Engineer: The target is nicotinamide-nucleotide adenylyltransferase from Desulfurococcales.

Target sequence: MNRVLFPGRFQPFHRGHLAVVERLLEEFDEIVVVIGSAQEGFTCRNPFTAGERIEMLTRLFRDEHVFDRVWLIPVPDIYMPMAWTTHVLSLTPRVNAVASGNPHVLELFKWVGFKTVRIEPVEPDKYSGTRIRQLIVEGSEEWRSLVPYTVAEYMEEVGGVERIREVCVDEHSRNRR

Starting minibinder: SSLLEELFQRVFEFFVSKGFLTESDLEDFLEAAMEFAFNNLSDDEDEWIRDLFDYLGKEFGLDVTDEHVDEFLN

Predicted starting complex, target first:
Amino acid sequence: MNRVLFPGRFQPFHRGHLAVVERLLEEFDEIVVVIGSAQEGFTCRNPFTAGERIEMLTRLFRDEHVFDRVWLIPVPDIYMPMAWTTHVLSLTPRVNAVASGNPHVLELFKWVGFKTVRIEPVEPDKYSGTRIRQLIVEGSEEWRSLVPYTVAEYMEEVGGVERIREVCVDEHSRNRR
Amino acid sequence: SSLLEELFQRVFEFFVSKGFLTESDLEDFLEAAMEFAFNNLSDDEDEWIRDLFDYLGKEFGLDVTDEHVDEFLN
């Protein structure tokens, strides 16, 4: 069994993330998707709870017919950095490597002895959580093309589009007056 | 030096240049930046740097904005 750890926040999960997952499933039998900062929700940078991110990805990976190859593991932040490796490993199934498009995250995993796989981000200027949230705040419908259909449908179902506008208002309102 | 050391030095110098911090804040800055790095597993470097800026802004009580991040990444 060859498993890869794929950590991220997924706020929200977008088509760049999906392209990476599809590539990793060509090389690995299973993916352990770590949903980071699992304690966060209802903020501008972290609008969706861990439970909501688990549900949107469960629906997506069932629709993509790959859910039997995916683990969805929420990992909350801890404030004891020296315990971090044990924290993550106690919550996940056994993995053989860590894959990330973030070289800083890979460096941390290398320090604790993991095999790492560097992946190239897919169109990172286009596919970014910050850009998607900005488009929603601006009232643009372009964000729909940046996420998988299942994710867009879930975001609307839970009132996520309006939530993003509300939680980001203070930041934009103060800057614009 | 490591990728993290180089990045944190660049971020610290940027915060000093904006008047957010002074050279005497270096030890407190590094402690906060390392705490962030171990707890934040974003797969996207630019998003991770935005989150780092947001975390440091909150930690030090600073008005750090996405425009500051855009300038730093430019």

Analyst: All structures and binding outcomes here are computer predictions, not measurements.

Engineer: What does N39S do to the binder?

Analyst: Predicted binding is greatly improved, so this mutant becomes the current lead. In binder helix 2, Asn39 lies against target Asp77 and Ile78 and hydrogen-bonds to the Ile78 backbone. Serine stays beside Asp77 but bonds to the backbone of target Tyr79, a residue that binder Tyr55 now also touches. The shorter polar side chain probably fits this target loop more closely.

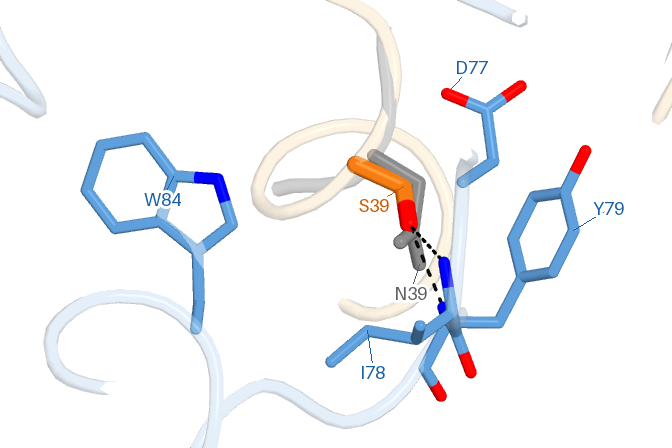
N39S near target Asp77, Ile78, Tyr79 and Trp84, with the old side chain gray, the new one orange and target residues blue. Throughout, dashed lines are the polar contacts of just the one model drawn; the text counts only contacts that most of the models share.

Engineer: And next door, N40D?

Analyst: It ranks far worse. Either residue in this binder loop only grazes target Arg9, Asp77 and Val105, but binder Glu35 loses its packing on target Tyr79 and Pro81. A negative charge so near Asp77 may be repelled.

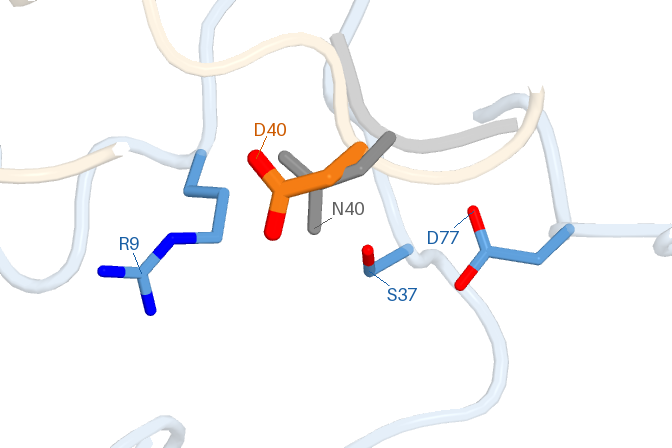
N40D with target Arg9, Ser37 and Asp77.

Engineer: What about S1Q/S42G?

Analyst: Computed binding goes up, and both changes join the current lead. The binder's first residue has no lasting target contact in either form. Loop position 42 keeps its backbone hydrogen bond to target Asn102, while binder Ser39 gains a bond to target Asp77. Glycine may let the loop settle more easily, though the two effects cannot be separated.

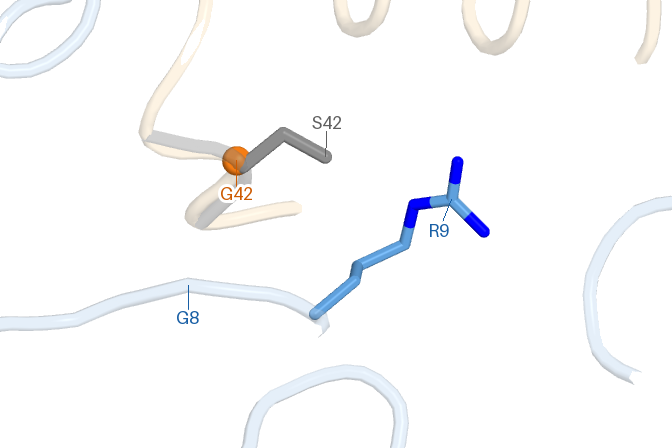
S42G with target Gly8 and Arg9.

Engineer: How does M34F/E47H fare?

Analyst: It falls far behind in the prediction, with no reliable placement on the target. Met34 in binder helix 2 only brushes target Pro81 and Trp111, whereas Glu47 in helix 3 hydrogen-bonds to target Thr130 and forms a salt bridge with Arg133. Histidine lacks that negative charge, a plausible cause, but the bulky phenylalanine could also contribute.

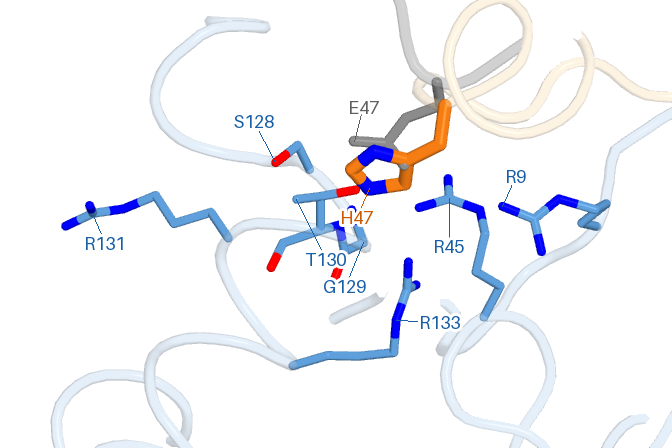
E47H laid onto the earlier design's pose, with target Arg9, Arg45, Thr130 and Arg133.

Engineer: What happens with E67D?

Analyst: Predicted binding is essentially unchanged, and the current lead stays. Glu67 in binder helix 4 only skims target Asn175, so little is at stake when the shorter aspartate loses touch.

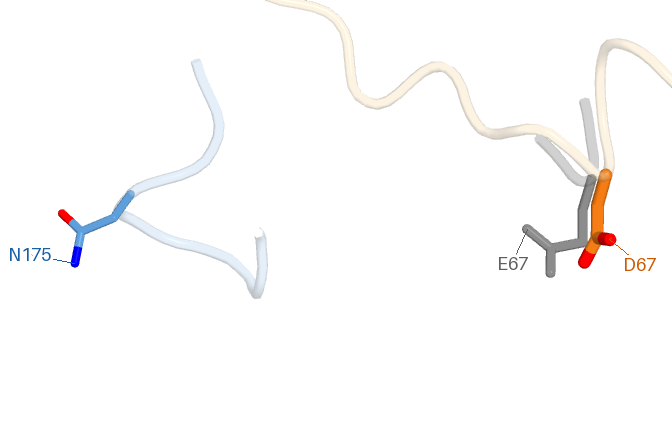
E67D with target Asn175.

Engineer: And L3Q/A37R?

Analyst: Computed binding drops sharply. In binder helix 1, the backbone hydrogen bonds from positions 3 and 4 to target Glu107 disappear. In helix 2, Ala37 hardly reaches target Leu108; arginine packs against it, but binder Leu4 no longer does. A long, charged side chain may crowd this nonpolar patch, or glutamine may unsettle helix 1.

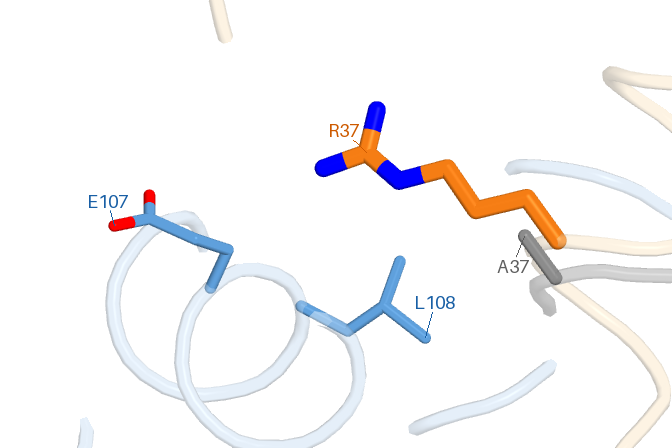
A37R with target Glu107 and Leu108.

Engineer: What does N40S/G42S give?

Analyst: This mutant ranks worse. Binder position 40 remains marginal, and Ser42 keeps the backbone bond to target Asn102. However, binder Ser39 loses its hydrogen bonds to target Asp77 and the Ile78 backbone. That fits a preference for glycine at 42, although Ser40 may share the blame.

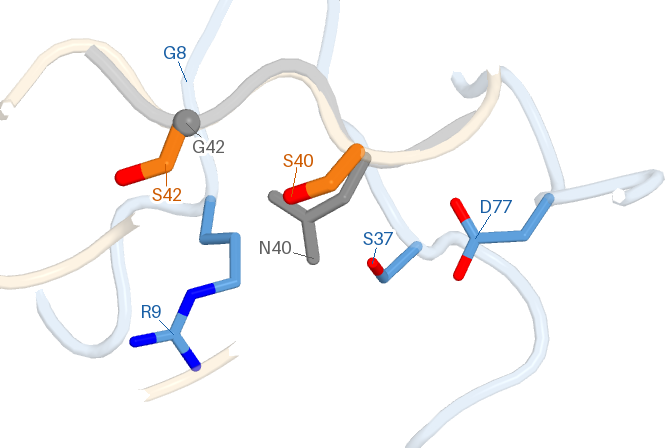
N40S/G42S with target Gly8, Arg9, Ser37 and Asp77.

Engineer: How about K58R?

Analyst: It is predicted to be harmless but no help, and is not kept. Neither positively charged side chain makes a persistent target contact from this part of binder helix 3.

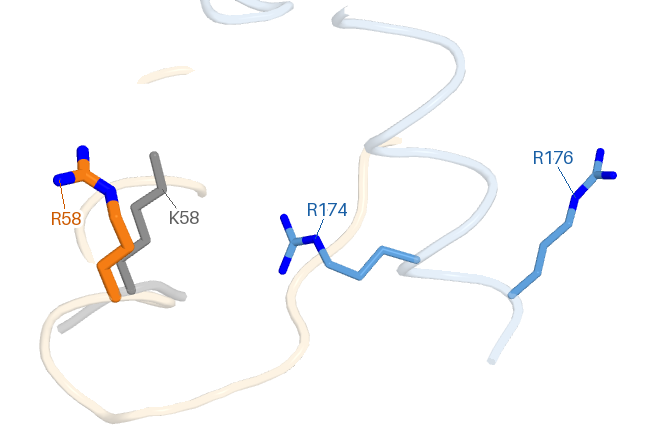
K58R with target Arg174 and Arg176.

Engineer: And D43G/Y55R?

Analyst: Predicted binding is greatly reduced. Asp43 in the binder loop rests on target Phe6 and Gly8, hydrogen-bonds to His17, and pairs its backbone with Gly101 and Asn102. Glycine retains only a bond to Asn102. In binder helix 3, arginine gives up Tyr55's aromatic packing on target Tyr79. Either loss could account for the result.

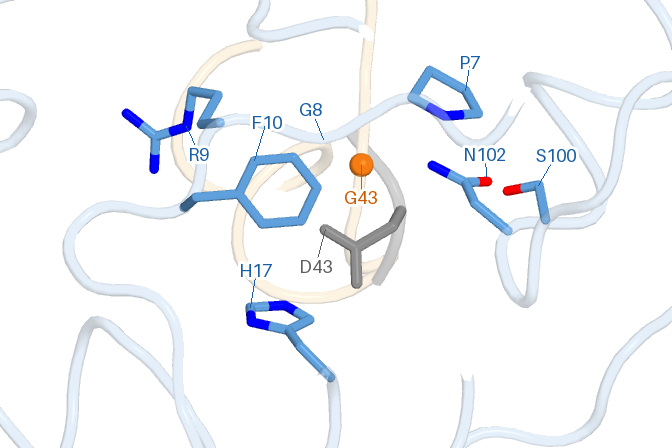
D43G with target Gly8, Phe10, His17 and Asn102.

Engineer: What comes of L3Y/R50Q?

Analyst: It ranks far worse, and its position on the target becomes uncertain. In the current lead, Leu3 bonds through its backbone to target Glu107, and Arg50 in helix 3 leans on target Thr130. Tyrosine may be too bulky, or glutamine too short, but the contacts cannot settle this.

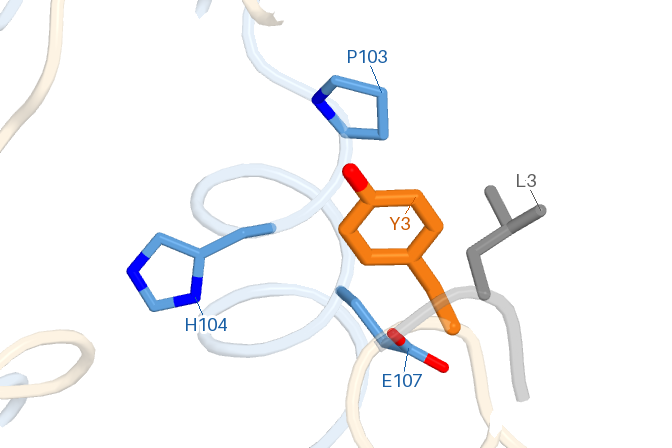
L3Y with target Pro103, His104 and Glu107.

Engineer: What about S39N/L62F?

Analyst: Computed binding goes down steeply. Binder loop position 62 stays off the target either way. Asn39 keeps a bond to the target's Ile78 backbone but loses serine's bonds to Asp77 and Tyr79, and binder Tyr55 leaves Tyr79 too. Since N39S alone is predicted to help so much, its reversal is the likely cause.

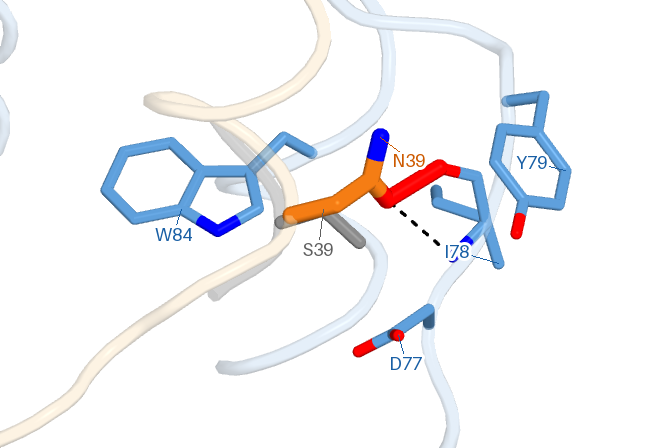
S39N with target Asp77, Ile78, Tyr79 and Trp84.

Engineer: How does F38L/V64T do?

Analyst: The pair comes out behind in the prediction. Phe38 in binder helix 2 nestles among target Pro81, Trp84, Leu108 and Trp111. Leucine loses Trp111 and the backbone bond to Trp84, and binder Leu41 also parts from Trp84. Binder loop position 64 has no stable contact before or after, so the likelier explanation is that leucine underfills this hydrophobic pocket.

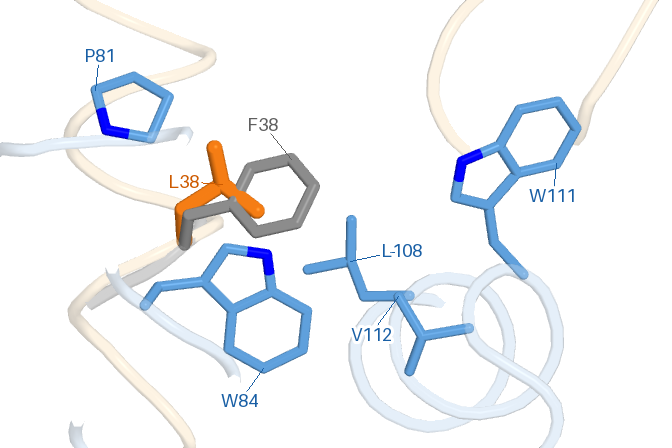
F38L with target Pro81, Trp84, Leu108 and Trp111.

Engineer: And D54W/V64Y?

Analyst: It ranks about the same, so the current lead stands. In binder helix 3, tryptophan packs on target Arg45 as aspartate does and adds a hydrogen bond to target Glu171. Binder Tyr64 just reaches target Asn175, while binder Glu47 loses its salt bridge to target Arg133. Gains and losses may cancel.

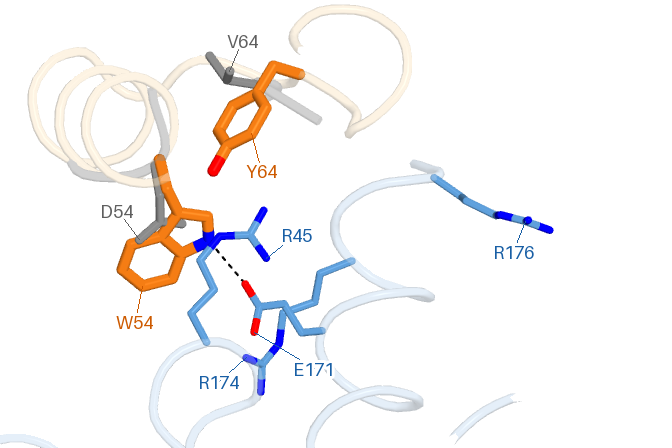
D54W/V64Y with target Arg45, Glu171, Arg174 and Arg176.

Engineer: What does F38Q/G42S do?

Analyst: It is predicted to be very harmful. Binder Gln38 touches only target Pro81, abandoning Trp84, Leu108 and Trp111, which suggests a polar amide suits the pocket poorly. Binder Ser42 still bonds to target Asn102, but Ser39 again loses its bond to target Asp77, so both changes may count.

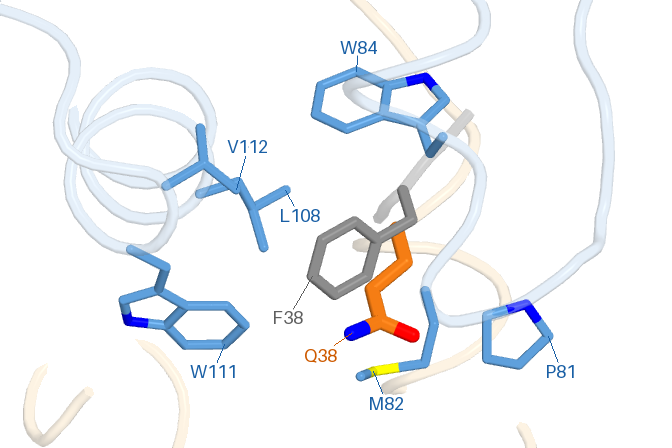
F38Q with target Pro81, Trp84, Leu108 and Trp111.

Engineer: And F38E/D43Q?

Analyst: Predicted binding is much reduced. Binder Glu38 keeps several pocket contacts and bonds to the target's Met82 backbone, but it loses Trp111 and puts a charge among nonpolar residues. Binder Gln43 bonds to the backbones of target Pro7 and Gly101 but loses His17. The new hydrogen bonds apparently cannot replace what the ring and the short acid provide.

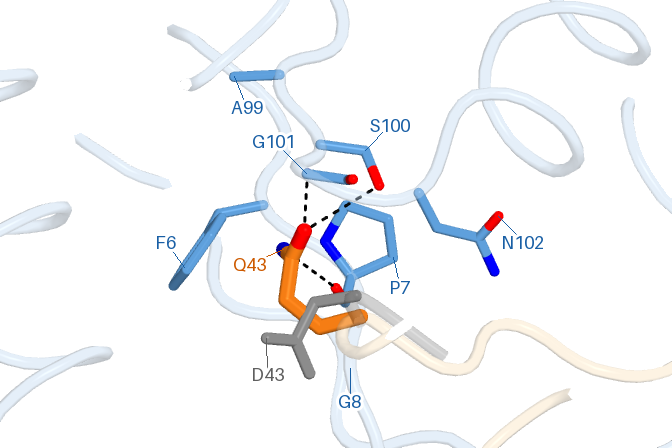
D43Q with target Phe6, Pro7, Gly101 and Asn102.

Engineer: How about F38V/D43Y?

Analyst: This mutant comes out far behind, with no dependable modelled pose. Valine is probably too small to span the target's pocket from Trp84 to Trp111, and tyrosine may not fit where aspartate meets target His17. Their separate effects are unknown.

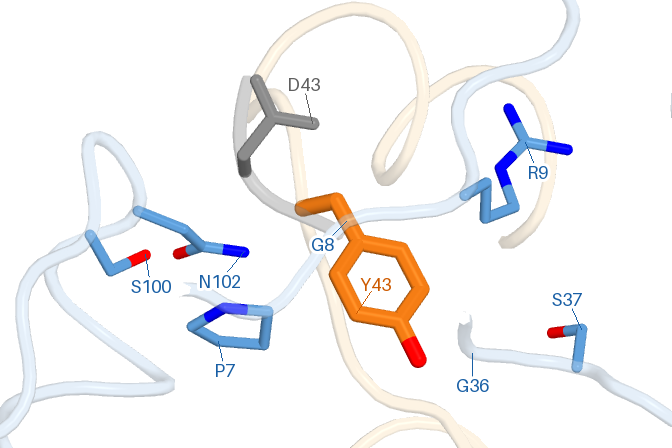
D43Y with target Pro7, Gly8, Arg9 and Asn102.

Engineer: What about F60L/D63N?

Analyst: Predicted binding is improved, and the mutant becomes the current lead. Neither binder position, 60 in helix 3 or 63 in the following loop, holds a target contact before or after. Binder Leu4 even loses its packing on target Leu108, and binder Glu35 on target Pro81. The contacts do not explain this gain.

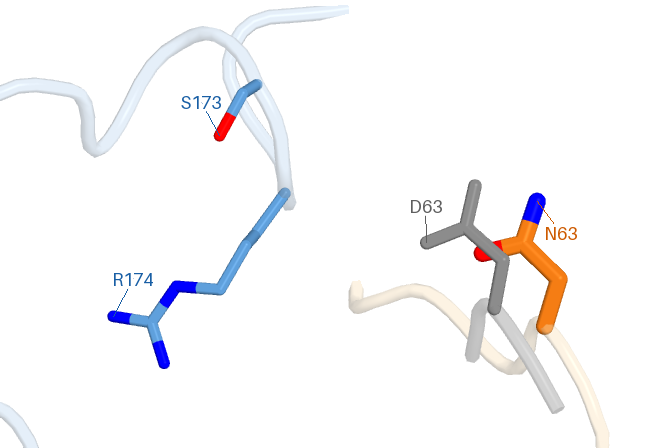
D63N with target Ser173 and Arg174.

Engineer: Which design is best overall?

Analyst: That one, carrying S1Q/N39S/S42G/F60L/D63N. It ranks far better than the starting design, and its interface is predicted with confidence.

Its sequence: QSLLEELFQRVFEFFVSKGFLTESDLEDFLEAAMEFAFSNLGDDEDEWIRDLFDYLGKELGLNVTDEHVDEFLN

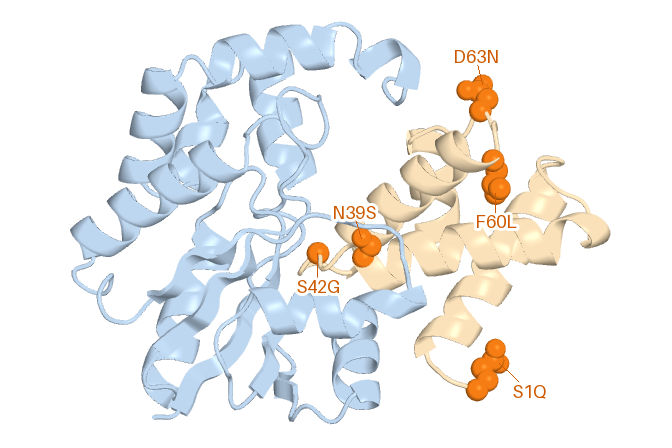
The final complex, with the target pale blue, the binder pale orange and side chains that differ from the start as orange spheres.

Engineer: So what does this target want from a binder?

Analyst: The predictions favor a small polar serine at binder position 39, bonding to the target loop from Asp77 to Tyr79. That is the only gain traced to a single change. They also favor an aromatic ring at 38 for the Pro81, Trp84, Leu108 and Trp111 pocket, flanked by hydrophobic Leu41, and a short acid at 43 for target His17. Glycine seems preferable at 42. The evidence for 38, 42 and 43 comes only from paired changes.

Around that core, binder Glu47 meets target Thr130, Tyr55 packs on target Tyr79, and the start of helix 1 bonds to target Glu107. The model also has binder Glu45 and Trp48 against target His104, and binder Asp51 and Asp66 forming salt bridges with target Arg45, though no mutant tests those.

The predictions argue against aspartate at 40 and asparagine at 39 and, less directly, against smaller or polar residues at 38, arginine at 37, or replacing Leu3, Asp43 or Glu47. Conservative changes at peripheral positions 58 and 67 make little computed difference.